A binder to this site on a bacterial DUF1877 family protein had to meet two kinds of chemistry at once: a strongly acidic stretch and a neighboring surface of aromatic and small side chains, edged by exposed backbone. All structures and changes in binding described here came from computation, and none was measured.

Target sequence: MRLWLEIEGEGALPILPGEGAALCAFCSFAVSRGFGATHPLIALADRLHDQHRVRMGPLTTFYDSEVEDAEDSEKLELAWQDAAELKEAAEQMITALDSDEQARTLARRGGAEELQEQAGALVAQLGQAVERARRVRLVYAL

Starting design, a helical minibinder of 86 residues: MREHLRELIRILKGNEKRRRAGAAIAAFLDNTKGVPIEEIKKFVYQNLDYLIENGIITEEEYEKLIEIAKILLEMVKEQIKEREAQ

Co-folded model of the target and the binder:
């Protein structure tokens, strides 16, 4: 799976390092936190939220980019979010990964070793969206 | 594998919980390095069981999803087997 950022009115931003695969994996596992399943990336999301106060809402507001009908188009329009809020959440995650060896271990064990690098590239792209006062959305593909 | 993952996501269209489960299952099936097949199966079935037990999907949808999940898990099992043989 791959993940990228879109800017409202401007379209898709450049491909993230590794096509955003580690970030996509993290976001996808983070949304399943209440389903009773276990995984190192779910534990990472819990740790980031509970110990580092990282906002999971912006990081898990993402949708499948493939449009097959009007319902898909409608759901994609609901995925637009504030760029500054998403940027802050990604920065909080980077800061936590920098300072917390166990968080980095969970990311590695979960197959998302590149998470910090990809989040850094995302933050740089979000900086442009914030300067332009534009909404953004995270989208993924299979 | 992509076509079966797409069909799983189509069945799970609807409210946020259904779409989130589809994304999580797809992510785990795409991120299998160093993971025993039994742990992957457990995760997939735990998500599907959560959905049916909480009335989020119908019995008919559950039966279709289980059928698709079995196909996907066999494909993942073969991918793991090929990876270990290299």
């Amino acid at each position: 799976m791959r993940l990228w950022l879109e800017i409202e009115g401007e379209g898709a931003l450049p491909i993230l390092p590794g096509e955003g695969a580690a970030l996509c994996a993290f976001c996808s596992f983070a949304v399943s936190r209440g389903f009773g399943a276990t995984h190192p990336l779910i534990a990472l999301a819990d740790r980031l939220h509970d110990q580092h106060r990282v906002r999971m809402g912006p990081l898990t507001t993402f949708y499948d980019s493939e449009v097959e009908d009007a319902e898909d188009s409608e759901k994609l329009e609901l995925a637009w979010q504030d760029a500054a809020e998403l940027k802050e959440a990604a920065e909080q995650m980077i800061t936590a990964l920098d300072s917390d060896e166990q968080a980095r271990t969970l990311a590695r064990r979960g197959g998302a070793e590149e998470l910090q690098e990809q989040a850094g590239a995302l933050v740089a792209q979000l900086g442009q969206a914030v300067e332009r006062a534009r909404r953004v959305r995270l989208v993924y593909a299979l | 594998m992509r076509e079966h993952l797409r069909e799983l996501i189509r069945i799970l269209k609807g409210n946020e919980k259904r779409r989130r489960a589809g994304a999580a299952i797809a992510a785990f099936l795409d991120n299998t390095k160093g993971v025993p097949i039994e742990e992957i199966k457990k995760f997939v079935y735990q998500n599907l069981d959560y959905l049916i037990e909480n009335g989020i999907i119908t019995e008919e949808e559950y039966e279709k999803l289980i059928e698709i999940a079995k196909i996907l898990l066999e494909m993942v099992k073969e991918q793991i087997k090929e990876r270990e043989a290299q």

Each candidate was made from the best design so far and compared with it. Target residues are marked as such, and all others belong to the binder.

Candidate 1 combined R10I+A23D. R10, in helix 1, had formed a salt bridge with target E68, and A23, in helix 2, had rested against target F62 and Y140. Computed binding went down. No reliable binding geometry emerged, but losing an ion pair and placing a carboxylate against aromatic rings were both plausible costs.

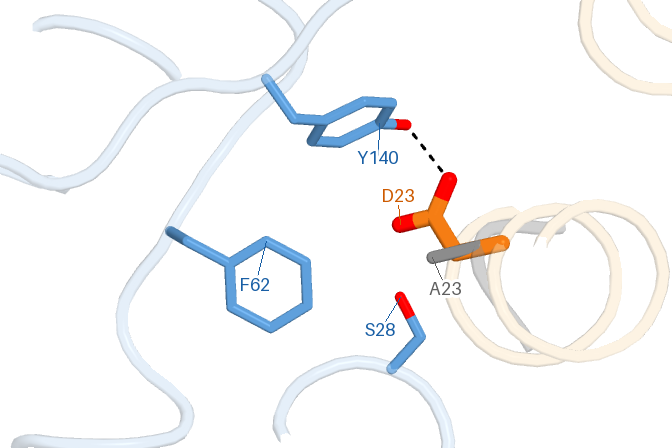
A23D near target S28, F62 and Y140, with the old side chain in gray, the new one in orange and target residues in blue. Dashes in these pictures mark polar contacts in a single prediction; a bond that most other predictions lack is treated as absent in the text.

In candidate 2, A24L+Y50W replaced an alanine that grazed target S28 and S32 and a helix 3 tyrosine that lay against target F35. The prediction was essentially unchanged, and neither substitution was kept. L24 reached target F29, S32 and F35, whereas W50 had no persistent partner, so a gain and a loss may have canceled.

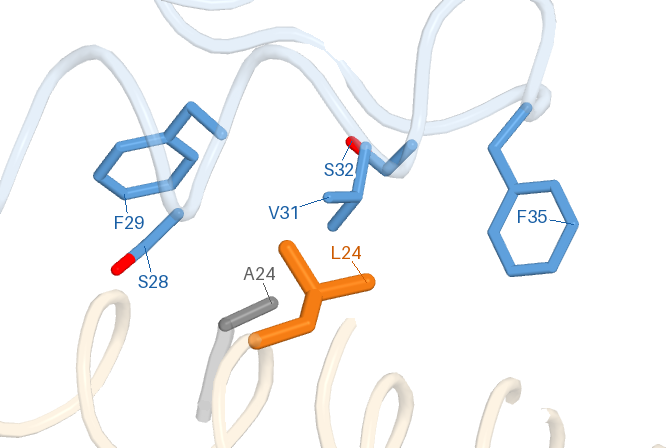
A24L among target S28, F29, V31, S32 and F35.

Candidate 3 carried K13Y+A23F+Y50W. The loop residue K13 had paired with target E68, D69 and D72, while A23 had met target F62 and Y140, and Y50 target F35. The combination was strongly disfavored by the calculation. The binder could not be placed with confidence; removing a positive charge from the acidic stretch or crowding position 23 with a rigid ring might have been responsible.

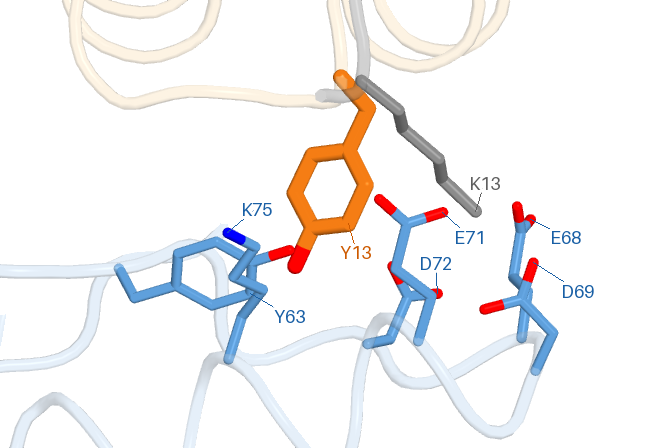
K13Y, overlaid on the earlier design's pose, with target E68, D69, D72 and their neighbors.

Candidate 4, R20I+A21R, altered adjacent helix 2 residues: R20 had touched target V31, and A21 had made no lasting contact. It came out far behind in the prediction. Without a dependable model of the complex, the contacts offered no explanation.

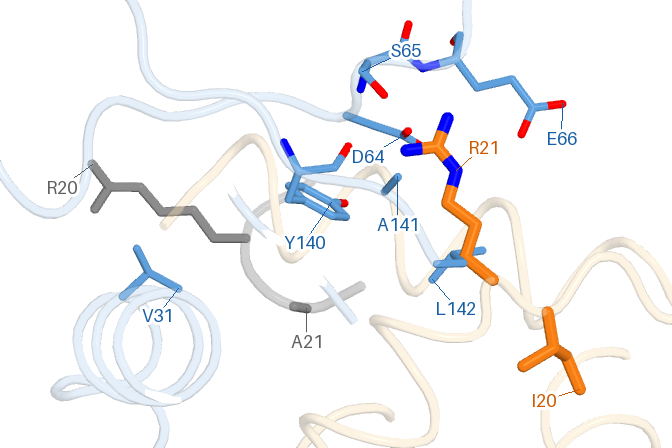
R20I+A21R, superimposed on the earlier design's pose, with target residues including V31, D64, E66 and Y140.

Candidate 5 introduced I9E where the isoleucine had leaned on target L142. Computed binding stayed about level, and I9 was retained. E9 formed a hydrogen bond to target Y140 but sat near the like charge of target D64, which may have offset it. Nearby, K13 and G14 gained contacts with target E71, while K13 lost its salt bridge to target E68.

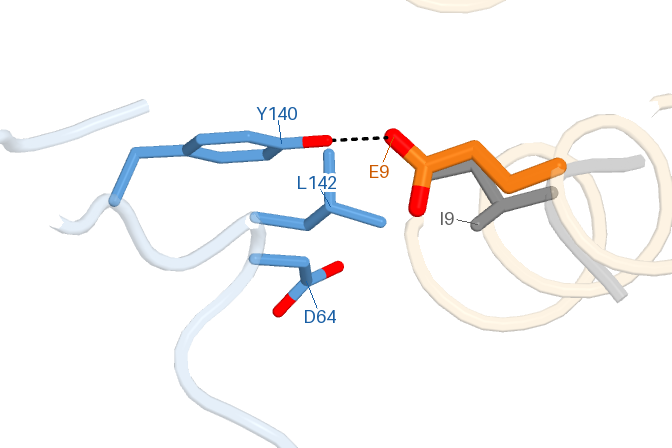
I9E beside target D64, Y140 and L142.

Candidate 6 changed helix 3 through F43N+Y50W. F43 had nestled against target S32, A37 and I42, and Y50 against target F35. The calculation showed no clear preference, leaving the starting design in place. N43 still touched target A37 and made a hydrogen bond to the backbone of target T38, perhaps compensating for the lost ring. W50 stayed on target F35.

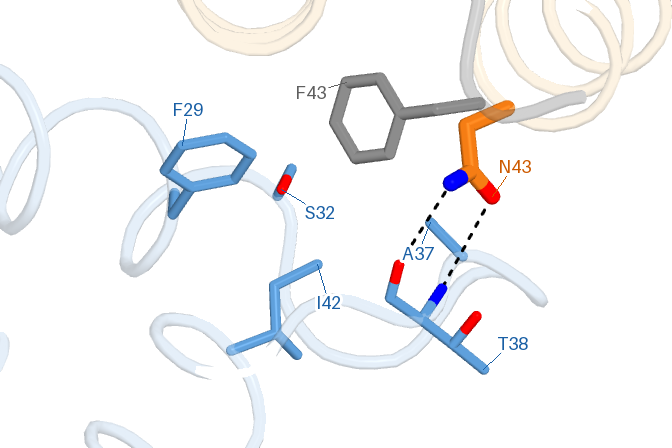
F43N with target F29, S32, A37, T38 and I42.

In candidate 7, R20T+F28A shortened two helix 2 side chains, the first of which had contacted target V31 and the second target F29 and H39. Computed binding went up sharply, and this became the best design so far. T20 fitted against target V31, S32 and F35, and A28 retained target F29. K17 also reached target F35 and N31 target A25, although A23 loosened from target F62 and Y140. Smaller side chains may have let the helix settle differently, but their contributions were not separated.

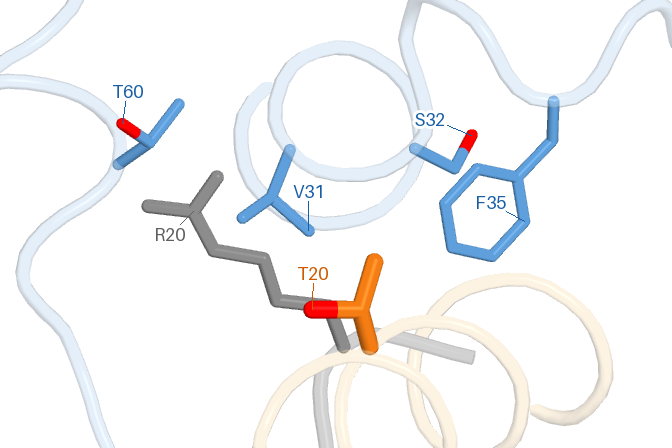
R20T near target V31, S32, F35 and T60.

Candidate 8 added K13N+V35K+K42N. K13 had bridged target E68, D69 and D72, the loop residue V35 had touched target G110, and K42 in helix 3 had only brushed target T38. The set was expected to reduce affinity greatly. N13 made hydrogen bonds to target D72 and K75, K35 added one to the backbone of target R109, and N42 had no stable contact. A neutral amide was probably a poor replacement for lysine among carboxylates, although the other substitutions could have contributed.

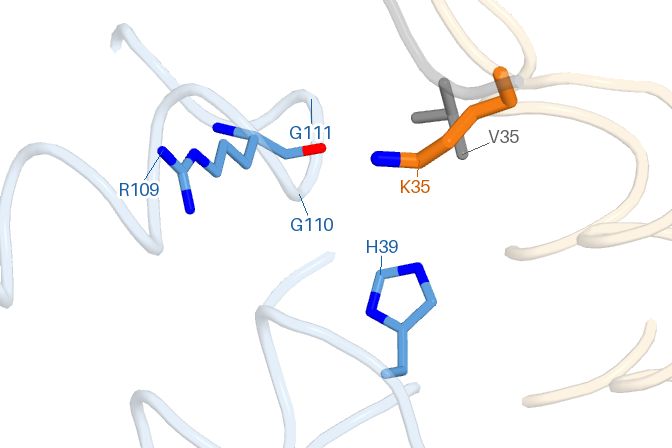
V35K alongside target H39, R109, G110 and G111.

Candidate 9 isolated Y50W, at the tyrosine resting on target F35. Predicted affinity hardly moved, and the tyrosine was kept. W50 covered the same residue, suggesting that a larger ring had little more to offer there.

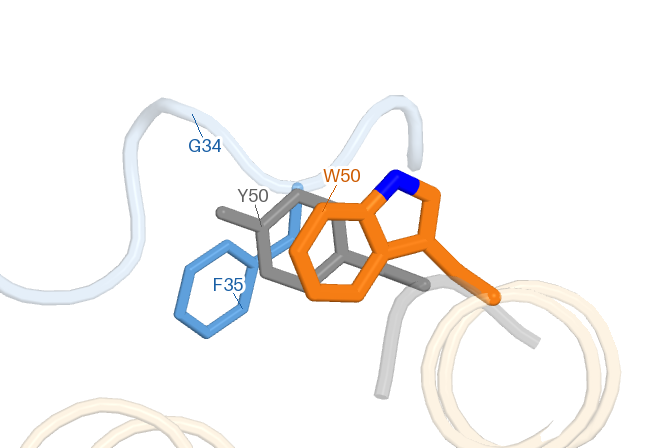
Y50W next to target G34 and F35.

Candidate 10 was R6E+A27Q. R6, in helix 1, had formed salt bridges with target D64 and E66 and touched target L142; A27, in helix 2, had met target F29. Computed binding went down steeply. E6 kept only target L142, and K13 lost its pairing with target D69. Q27 spread over target M1, A25, S28 and F29. Charge reversal beside the acidic stretch was a likely penalty, though crowding by the glutamine could not be excluded.

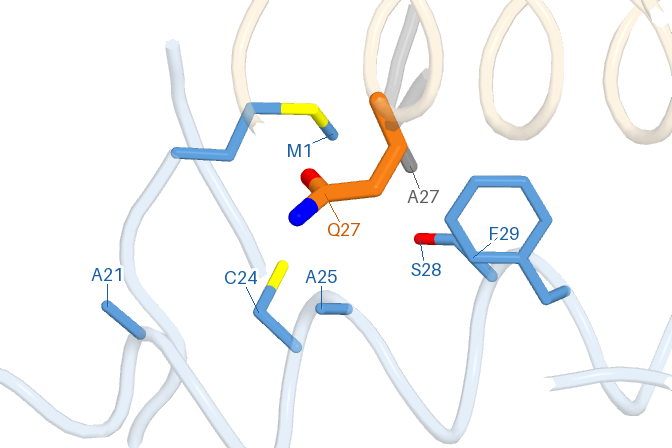
A27Q amid target residues including M1, A25, S28 and F29.

Candidate 11 made the single substitution A23L, where alanine now only skimmed target M1, S28, F62 and Y140. It came out ahead in the prediction and was carried forward. L23 packed against target S28, F62 and Y140, apparently filling a hydrophobic space well enough to outweigh some lost helix 1 contacts. Aspartate may have been too polar for this space and phenylalanine too bulky, although neither was tested alone.

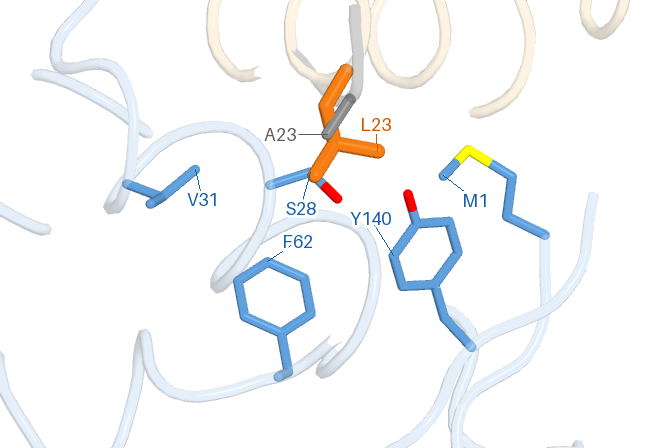
A23L with target M1, S28, V31, F62 and Y140.

Candidate 12 comprised R6K+F43M+Y50W. R6 had paired with target D64 and E66, F43 had contacted target F29, A37, H39 and I42, and Y50 had lain on target F35. The calculation disfavored it. K6 no longer bridged to target D64, and M43 gave up target H39 and I42, while W50 touched target F35 and G36. Since Y50W alone had been neutral, the reduced reach at position 6 or 43 seemed the likelier cause, with the earlier tolerance of N43 pointing toward position 6.

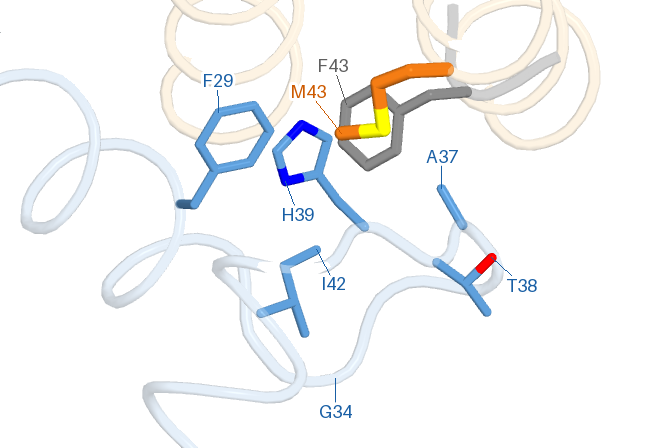
F43M among target residues including F29, A37, H39 and I42.

Candidate 13 brought together A28I+N31F+Q46K. A28 had touched target F29, and Q46, in helix 3, target A37. The loop residue N31 had met target A25 and G111 and made a hydrogen bond to the backbone of target G110. Computed binding was about the same, and the set was not adopted. I28 added target H39, F31 lay across target A21, A22, A25, G111 and A112, and K46 bonded to the backbone of target G36. These broader contacts did not explain the lack of gain.

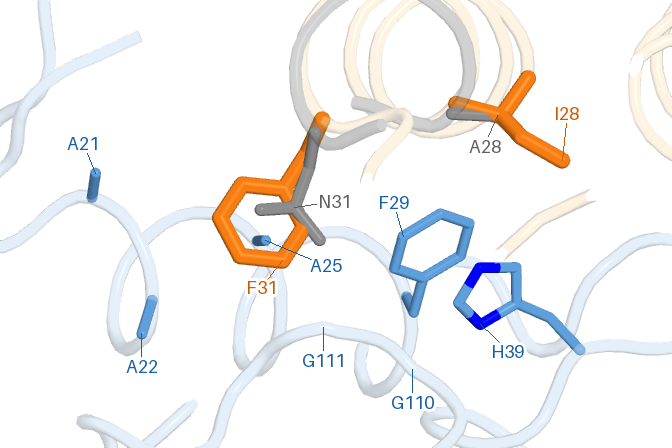
N31F+A28I with target A21, A22, A25, F29, H39, G110 and G111.

In candidate 14, T20E+A24P+D30N fell entirely within helix 2. T20 had contacted target V31 and S32, A24 had grazed target S28, F29 and S32, and D30 had made a hydrogen bond to the backbone of target M1. The candidate came out behind in the prediction. E20 kept only target V31, P24 pressed on target F29 and S32, and N30 touched target M1 without the hydrogen bond. Either lost interaction, or strain from proline within a helix, could have accounted for the decline.

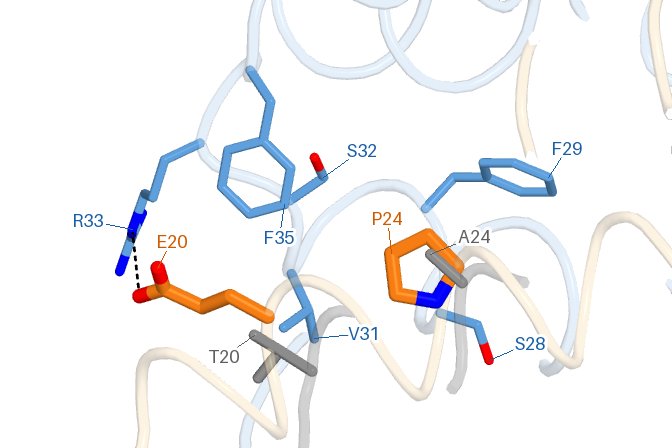
T20E+A24P beside target S28, F29, V31, S32, R33 and F35.

Candidate 15 contained I9L+A24G+N31F. I9 had made only glancing contact with target L142, as had A24 with target S28, F29 and S32; N31 had engaged target A25, G110 and G111. The combination was expected to enhance affinity and became the best design so far. L9 settled onto target L142, G24 remained marginal, and F31 covered target A21, A22, A25, L41, G111 and A112. R2 regained target E66, L5 regained target L142, and K33 formed a backbone hydrogen bond with target G111. Better nonpolar packing was a plausible cause, but N31F had also appeared in a neutral set and could not be credited alone.

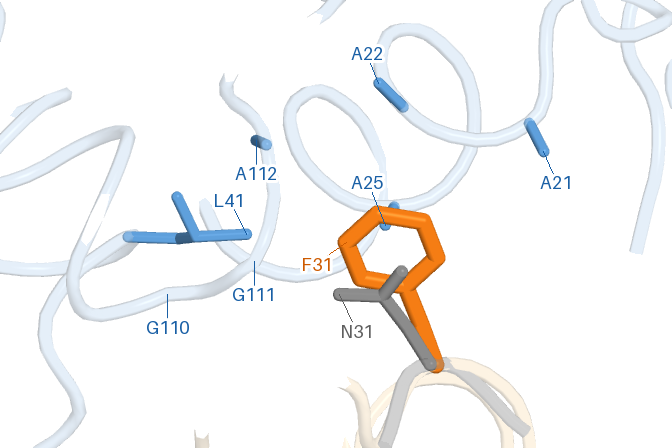
N31F among target A21, A22, A25, L41, G110, G111 and A112.

Candidate 16 applied R10K to the arginine paired with target E68. The prediction scarcely distinguished the two, and arginine stayed. K10 preserved the salt bridge, although K13 lost its own to that glutamate, suggesting that either cation served at position 10.

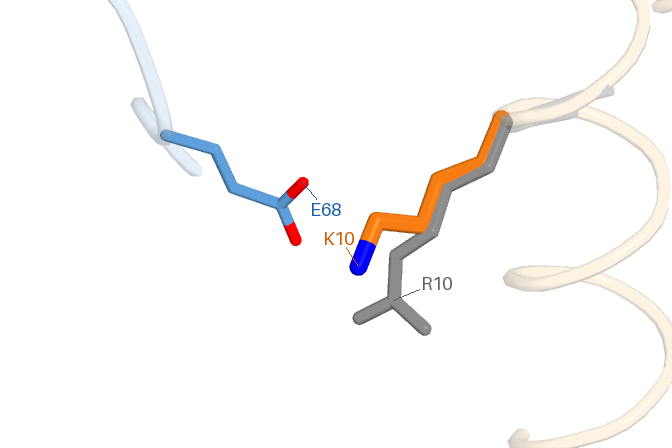
R10K opposite target E68.

Candidate 17 repeated Y50W, with the tyrosine still against target F35. Computed binding again held steady, and the substitution was not kept. Tryptophan met the same partner, consistent with an aromatic contact that tyrosine already satisfied.

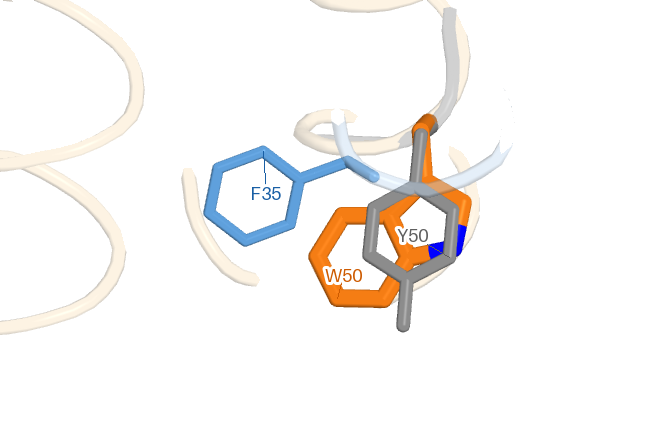
Y50W with target F35.

The best design overall was candidate 15, which carried I9L+R20T+A23L+A24G+F28A+N31F. It came out far ahead of the starting design in the prediction, with a confidently modeled interface.

Final sequence: MREHLRELLRILKGNEKRRTAGLGIAAALDFTKGVPIEEIKKFVYQNLDYLIENGIITEEEYEKLIEIAKILLEMVKEQIKEREAQ

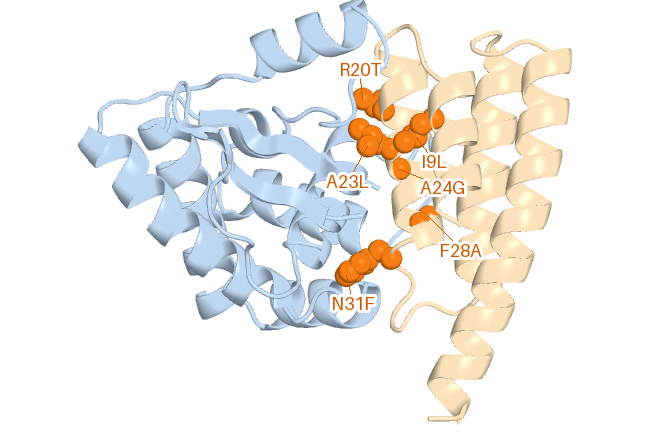
The final complex, with the target in pale blue, the binder in pale orange and side chains that differ from the start as orange spheres.

Taken together, the predictions favored positive charge toward the acidic stretch: R2 and R6 at target E66, R6 also at target D64, arginine or lysine at position 10 for target E68, and K13 among target E68, D69 and D72. Along helix 2 they favored small residues at positions 20, 24, 27 and 28, facing the surface around target F29 and V31, together with leucine at position 23 against target F62 and Y140, the only gain traced to a single substitution. The preferred design also placed L9 on target L142, D30 at the backbone of target M1, F31 on the alanine-rich patch, and F43 and Y50 around the loop bearing target F35.

Disfavored candidates included those that removed or reversed the positive charges facing the acidic stretch, put aspartate or phenylalanine at position 23, or introduced proline into helix 2, although each of these came with other substitutions. Enlarging Y50 brought no predicted benefit, and additional contacts did not by themselves ensure better computed binding.